Antibody recognition of a PadR family regulator

The target was a PadR family transcriptional regulator from Actinomycetota. Its site combined a helical surface, bearing exposed tyrosines among small and charged residues, with neighboring strands and a glycine-rich loop.

Target sequence: MGDGQVWPVEWVRAVLPLAVLRAIETGATYGYAIAARLEQSGLGTVKGGTLYPLLGRLQDAELLEAEWRAGEGGPGRKHYELTAAGRRMLRDHSERWERFTSLMQSHLLNTTKERDD

Starting antibody Fv: VH: EVQLQESGPSLVKPSQTLSLTCSVTGDSITSDFWSWIRKFPGNKLEYMGYIDAEEFTYYHPSLKSRISITRDTSKNQYYLQLNSVTTEDTATYYCASTFGDVWGAGTTVTVSS VL: DIVLTQSPATLSVTPGDSVSLSCRASQSVGSFLHWYQQKSHESPRLLIKYVSQSISGIPSRFSGSGSGTDFTLSINSVETEDFGMYFCQQLQQMPLTFGGGTKLEIK

Here is the predicted structure of the unmutated complex.
Amino acid sequence: MGDGQVWPVEWVRAVLPLAVLRAIETGATYGYAIAARLEQSGLGTVKGGTLYPLLGRLQDAELLEAEWRAGEGGPGRKHYELTAAGRRMLRDHSERWERFTSLMQSHLLNTTKERDD
Amino acid sequence: EVQLQESGPSLVKPSQTLSLTCSVTGDSITSDFWSWIRKFPGNKLEYMGYIDAEEFTYYHPSLKSRISITRDTSKNQYYLQLNSVTTEDTATYYCASTFGDVWGAGTTVTVSS
Amino acid sequence: DIVLTQSPATLSVTPGDSVSLSCRASQSVGSFLHWYQQKSHESPRLLIKYVSQSISGIPSRFSGSGSGTDFTLSINSVETEDFGMYFCQQLQQMPLTFGGGTKLEIK
């Protein structure tokens, strides 16, 4: 990996809901853990001010469930899990993302097959 | 550019409360995870805890009975309070973004009679 | 707590040498491992995040590798400004923990 990657904000915004669902599916169940997983994956720093409203929207859309769990000696925190609908959306949209990006790569990079015509 | 600066006393007596302030410029304290870390004599670093955008805190289990991390959004500051200090709490205290990309300069606190 | 063991404790080298610093975790931390440099009277500076991801403004002579429990920070052709302490940090699970450090010093 070269210098730190800074992606266009529009690209990150478009993929972030799926990226959050995947992070939760793989065990990142609360705010810090989700943010760490997303940054590790190469999306750059995902601020809590972006992450928490998105988690709320995903929960409102019934793609996530939240449970308050007690913190040791302090207030609890929300832990998230995917609903059945969330797992279905993640699977379906990940497959569509693959097809979408393949089409756009071909369009944007002018593959040699298309140029032979 | 985000900058962090610690402030507070350099000398605290045993059994008293250590109180430190971290002033944040260049970003809102409500937009990130903010940590306190300390370095003991002998170069041992200890992660003490964080506060996040929803004011949830995490505290190191060994400190949980004595530590409090709070914030004041109108001043763009967050705070460390460590109760009942002993000489073992002598260290350089840093505020930092939780993922480590921004650190304050550090403030050395000695706990001594 | 996940214990990070750094070796060697001290590494004496001549400018121009290439070196490797080791960090070993007591249990898997996946790729949730950062490297920091700390010079005398300065705060830590993040050099490498998530094992091998570069940081803008950090010289390309710094690189990281490893996975799971065994990690390496490599410095290709050490410069005089590189002397100081190096720490690893795991971010896999709470409490977040640091290694004991490696001192890089002039021979």

Every structure and binding effect described here was computed, and none was measured. Antibody residues are marked HC (heavy chain) or LC (light chain) and numbered sequentially along each chain; unmarked residues belong to the target. Each design was built on, and compared with, the best so far, called the working design.

The first design changed HC Tyr58, which grazed Arg77, to Phe, and LC Gly30, which had no steady contact, to Glu. It ranked better and became the working design. HC Phe58 still only grazed Arg77, whereas LC Glu30 formed a salt bridge with Arg37, making charge pairing the likelier source of the gain.

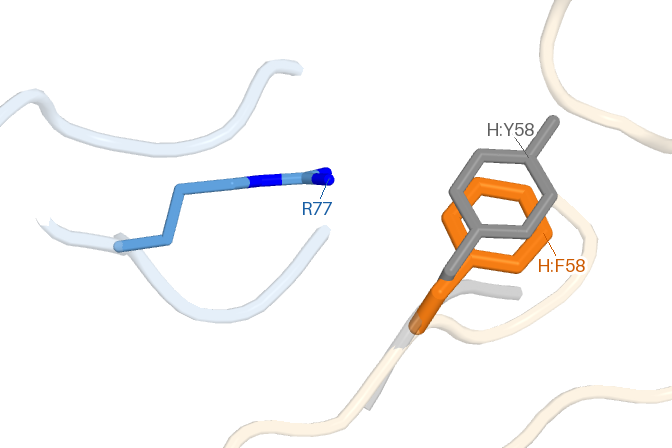
HC Tyr58 to Phe near Arg77, with the old side chain gray, the new one orange and the target blue. Each close-up shows one of several predicted models, with close polar atoms joined by dashes; the text goes by what most predictions agree on, which may be fewer bonds.

In CDR-H1, HC Ser31 was mutated to Glu and HC Phe33 to Trp. The serine had shared a backbone hydrogen bond with Gly48, and the phenylalanine had rested on Gly31, Tyr32 and Ala35. The design was predicted to bind better, and both mutations were kept. HC Glu31 retained the bond and lay against the oppositely charged Lys47, while HC Trp33 extended the ring's contacts to Lys47, Gly48 and Tyr52. Either broader coverage or complementary charge could have helped.

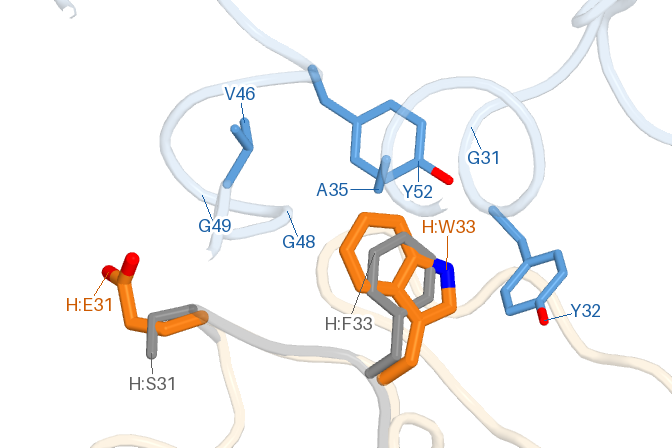
HC Phe33 to Trp and HC Ser31 to Glu, with Tyr32, Gly48 and Tyr52.

Next, HC Phe56, which touched Tyr52, Trp68 and Arg77, went to Leu, and LC Ser31, which brushed Gln40, to Thr. The result ranked about the same and was not adopted. HC Leu56 reached only Trp68, and nearby contacts with Gly73 disappeared. New hydrogen bonds from LC Thr31 to Gln40 and LC Ser54 to Gly2 may have compensated.

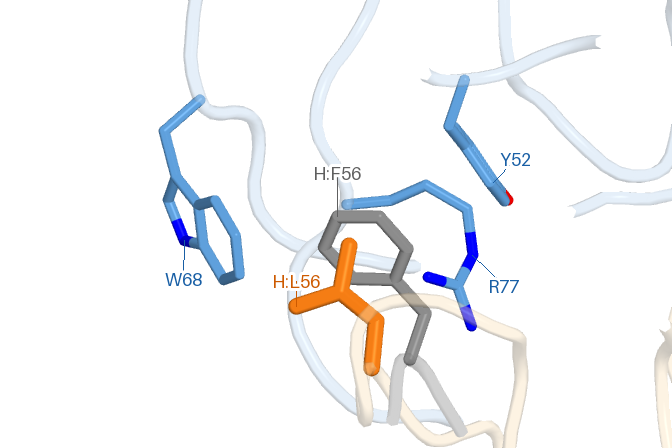
HC Phe56 to Leu beside Tyr52, Trp68 and Arg77.

Another design changed HC Glu31 to Lys, LC Tyr50 to Phe and LC Leu91 to Met. The original residues had hydrogen-bonded to Gly48, Glu39 and Tyr32, respectively. It ranked worse and was dropped. LC Met91 added packing against Tyr32, but LC Phe50 lacked the hydroxyl that had bonded to Glu39. HC Lys31 bonded to the Gly48 and Gly49 backbones yet left Lys47, and the Gly73 contacts were lost. The missing hydroxyl and reversed charge were both plausible costs.

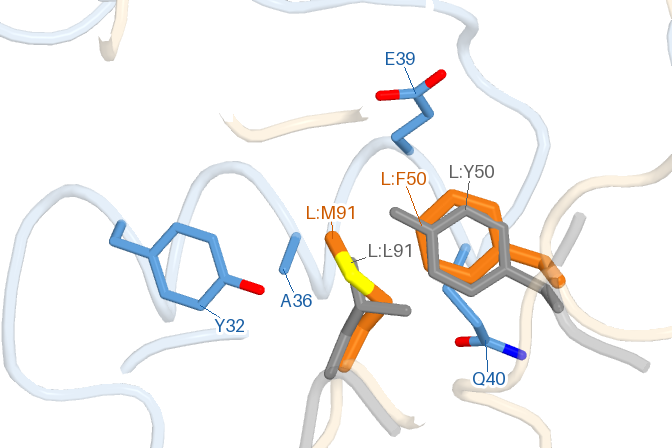
LC Tyr50 to Phe and LC Leu91 to Met, with Tyr32, Ala36, Glu39 and Gln40.

HC Asp27, salt-bridged to Lys47, was then mutated to Ser; HC Asp52, hydrogen-bonded to Tyr52, to Glu; and HC Phe58, against Gly73, to His. Predicted binding was worse, so the working design stood. The salt bridge vanished, HC His58 merely brushed Arg77, and HC Glu52 kept its bond. Neighbors in CDR-H2 lost contacts with Tyr32, Tyr52 and Gly73, suggesting a poorer fit across that loop.

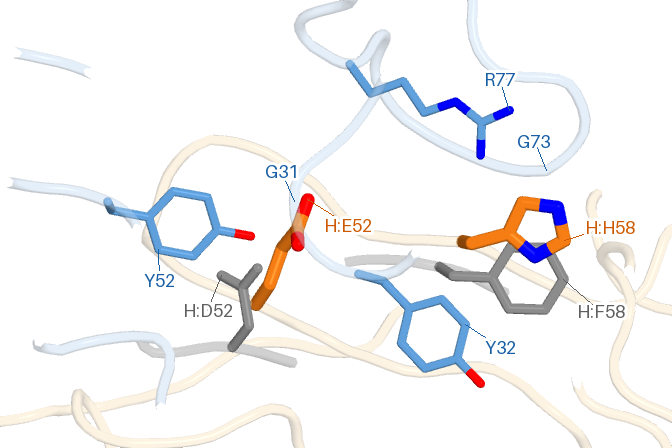
HC Asp52 to Glu and HC Phe58 to His, with Tyr32, Tyr52, Gly73 and Arg77.

In CDR-H3, HC Phe99 covered Tyr32, Ala35 and Ala36. Its mutation to Leu was paired with LC Ser56 to Asn, at a position touching Asp3. This design ranked worse and was set aside. HC Leu99 missed Ala35, LC Asn56 only skimmed Gly2 and Asp3, and LC Leu91 lost its backbone bond to Tyr32. A flat phenyl ring probably suited the shallow alanine surface better than a branched chain.

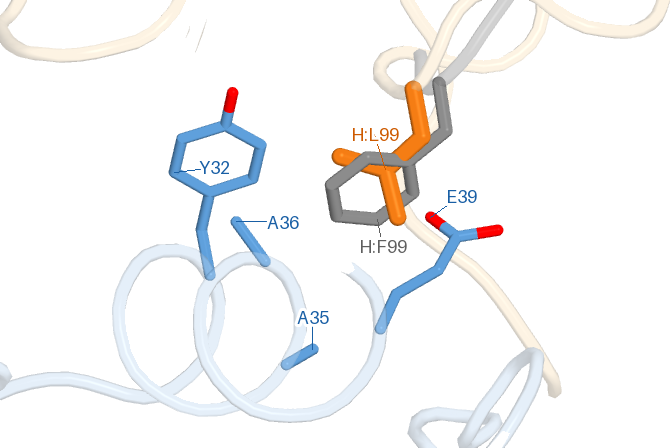
HC Phe99 to Leu beside Tyr32, Ala35 and Ala36.

LC Tyr50, which engaged Glu39 and Gln40, went to Arg, while LC Leu96, against Tyr32, went to Tyr. The pair was predicted to bind far worse and was discarded. No reliable binding geometry emerged, so contacts could not explain the result.

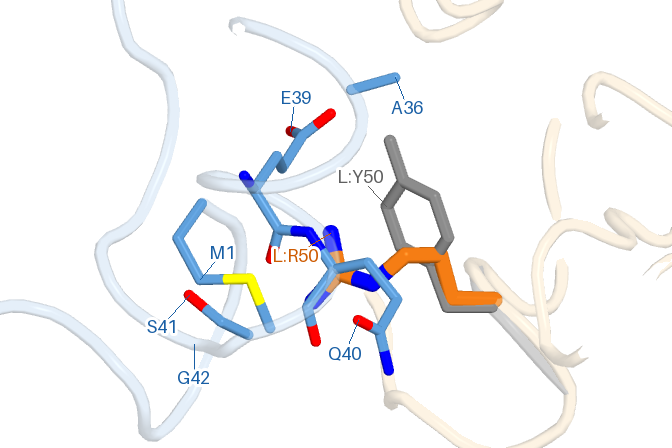
LC Tyr50 to Arg, overlaid on the working design's pose near Ala36, Glu39 and Gln40.

The next mutations were HC Phe99 to Trp and LC Leu96 to Phe, both at positions touching Tyr32. The design ranked far worse and was not kept. Both new rings still met Tyr32, but HC Trp99 missed Ala35, and the backbone bond from LC Leu91 was again lost. The space around Tyr32 may have been too tight for the added bulk.

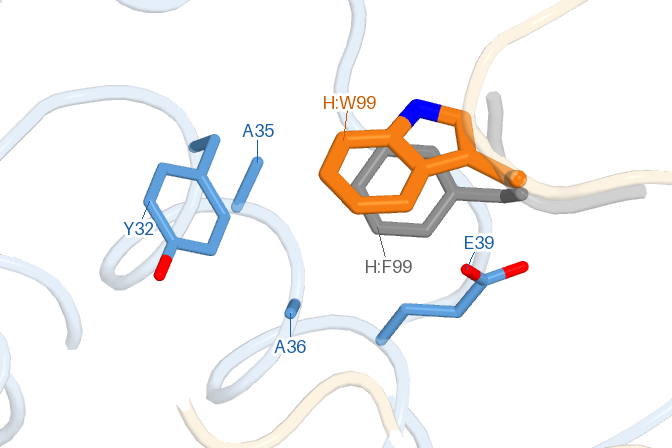
HC Phe99 to Trp beside Tyr32, Ala35 and Ala36.

HC Phe56, against Tyr52, Trp68 and Arg77, was changed to Pro, and HC Tyr59, which ran along Gly73, Gly74 and Pro75, to Gly. Predicted binding was essentially unchanged, and the working design stayed. HC Pro56 met Pro75, HC Gly59 had no lasting contact, and HC Trp33 gained a hydrogen bond to Tyr52. The lost contacts were apparently minor or replaceable.

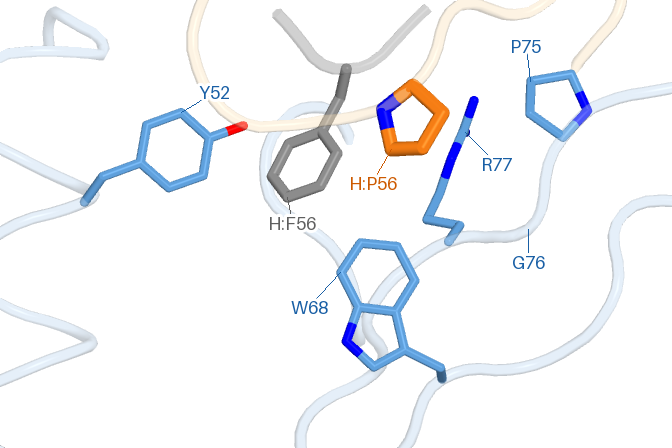
HC Phe56 to Pro among Tyr52, Trp68, Pro75 and Arg77.

HC Phe56 was also mutated to Gln, together with LC Ser31 to Gln and LC Leu91 to Ile. The serine had brushed Gln40, and the leucine backbone had bonded to Tyr32. This combination ranked better and became the working design. HC Gln56 lay along Arg77 and hydrogen-bonded to the Lys78 backbone, LC Gln31 packed against Gln40, and LC Ile91 only grazed Tyr32 and Ala36. Elsewhere, contacts formed with Tyr30, Ala36 and Glu72, while CDR-H2 released Gly73. The reach of the glutamines may have helped, although no mutation was tested alone.

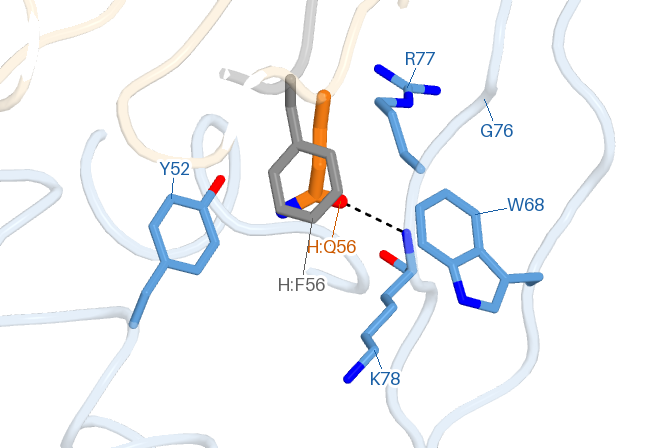
HC Phe56 to Gln among Tyr52, Trp68, Arg77 and Lys78.

On this background, HC Thr98, against Tyr32, went to Pro, and LC Gln53, bonded to the Gln40 backbone, to Met. The design ranked about level and was not retained. HC Pro98 lost steady contact, LC Met53 exchanged the bond for packing, and HC Tyr50 lost its bond to Arg77. Added heavy-chain contacts with Lys47, Gly49 and Trp68 perhaps balanced these losses.

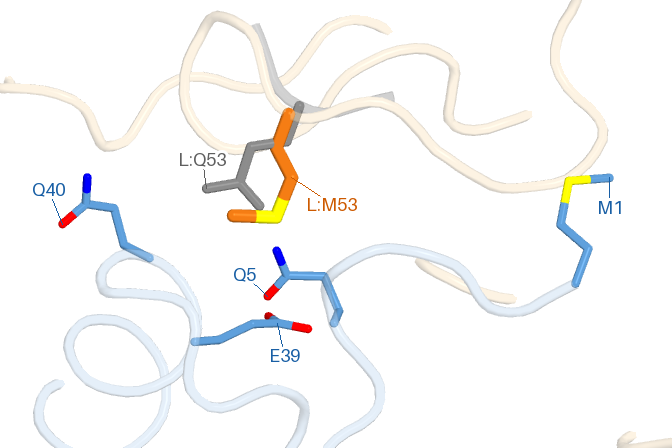
LC Gln53 to Met near Glu39 and Gln40.

HC Trp33 by now spanned Gly31, Tyr32, Ala35, Gly48, Leu51 and Tyr52, also hydrogen-bonding to Tyr52. It was mutated to Gln, and LC Phe32, which covered Ala36, Arg37 and Gln40, to Glu. Predicted binding was far worse, and neither was kept. The antibody could not be placed with confidence, so the loss of aromatic packing remained only a plausible explanation.

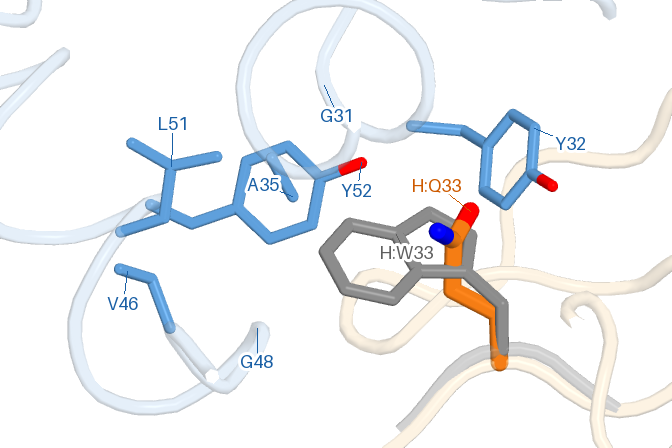
HC Trp33 to Gln, overlaid on the working design's pose near Tyr32, Leu51 and Tyr52.

HC Asp27, the partner of Lys47, was changed to Arg, and HC Tyr50, which touched Tyr32 and bonded to Arg77, to Phe. The ranking was much the same, leaving the working design in place. HC Arg27 put a like charge near Lys47, and HC Phe50 kept only the packing. Both polar interactions seemed dispensable, which also argued against the lost salt bridge as the main cost in the earlier HC Ser27 design.

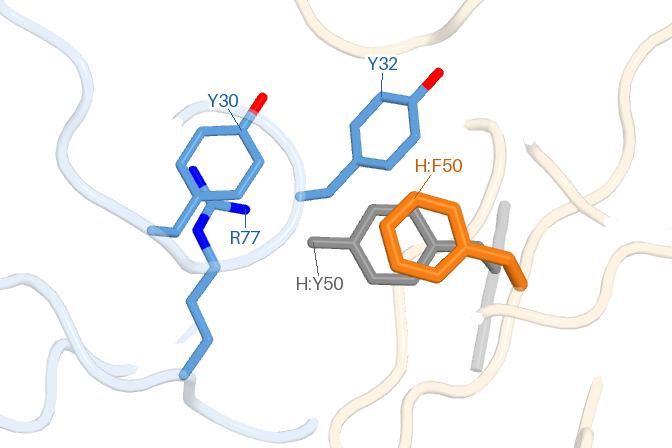
HC Tyr50 to Phe beside Tyr30, Tyr32 and Arg77.

A further design returned HC Trp33 to Phe, HC Phe58 to Tyr and LC Ile91 to Leu. These had respectively spanned the helical surface, rested on Arg77, and grazed Tyr32 and Ala36. It ranked worse and was dropped. HC Phe33 lacked the contacts with Gly48 and Leu51 and the bond to Tyr52, while the other restored residues touched the target only lightly. This agreed with the earlier gain on introducing tryptophan, without isolating its effect.

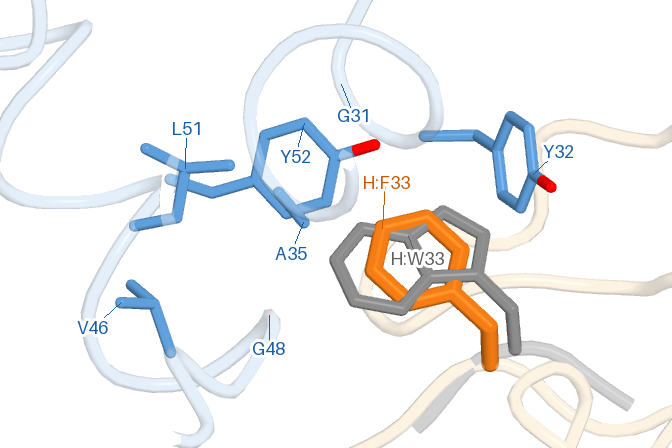
HC Trp33 to Phe among Tyr32, Gly48, Leu51 and Tyr52.

HC Gln56, which engaged Arg77 and Lys78, was mutated to Tyr; LC Tyr50, bonded to Ala36 and Glu39, to Asn; and LC Gln53, bonded to Gln40, to Met. The design ranked far worse and was rejected. Its pose was too uncertain to yield contacts. Suspicion fell on LC Asn50, since the methionine had appeared in a level design and HC position 56 had accepted varied residues, though tyrosine there was otherwise untested.

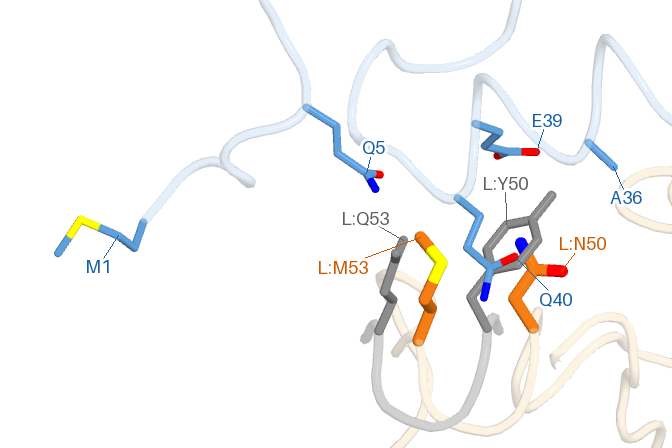
LC Tyr50 to Asn and LC Gln53 to Met, overlaid on the working design's pose near Ala36, Glu39 and Gln40.

The best design overall carried HC Glu31, HC Trp33, HC Gln56 and HC Phe58, with LC Glu30, LC Gln31 and LC Ile91. It was predicted to bind far better than the starting antibody, through a confidently modelled interface.

Final sequence: VH: EVQLQESGPSLVKPSQTLSLTCSVTGDSITEDWWSWIRKFPGNKLEYMGYIDAEEQTFYHPSLKSRISITRDTSKNQYYLQLNSVTTEDTATYYCASTFGDVWGAGTTVTVSS VL: DIVLTQSPATLSVTPGDSVSLSCRASQSVEQFLHWYQQKSHESPRLLIKYVSQSISGIPSRFSGSGSGTDFTLSINSVETEDFGMYFCQQIQQMPLTFGGGTKLEIK

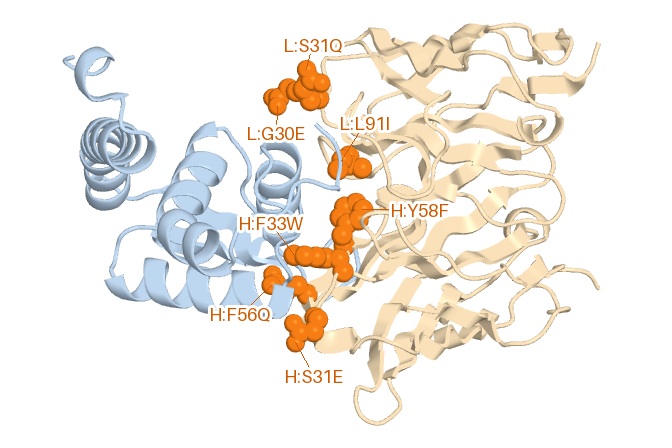
The final complex, with the target pale blue, the antibody pale orange and the mutated side chains as orange spheres.

The predictions favored aromatic coverage of the target's helices: tryptophan at HC 33 between Tyr32 and Tyr52, phenylalanine at HC 99 and LC 32 around Ala36, and tyrosine at LC 50 bonding to Glu39. Around this core, they favored glutamate at LC 30 and HC 31, near Arg37 and Lys47, and glutamine at LC 31 and HC 56, although the latter position was tolerant. Because mutations came in groups, each preference remained an inference. The changes to avoid were replacing LC Tyr50, exchanging the core aromatics for smaller or polar residues, and enlarging HC Phe99 and LC Leu96 around Tyr32.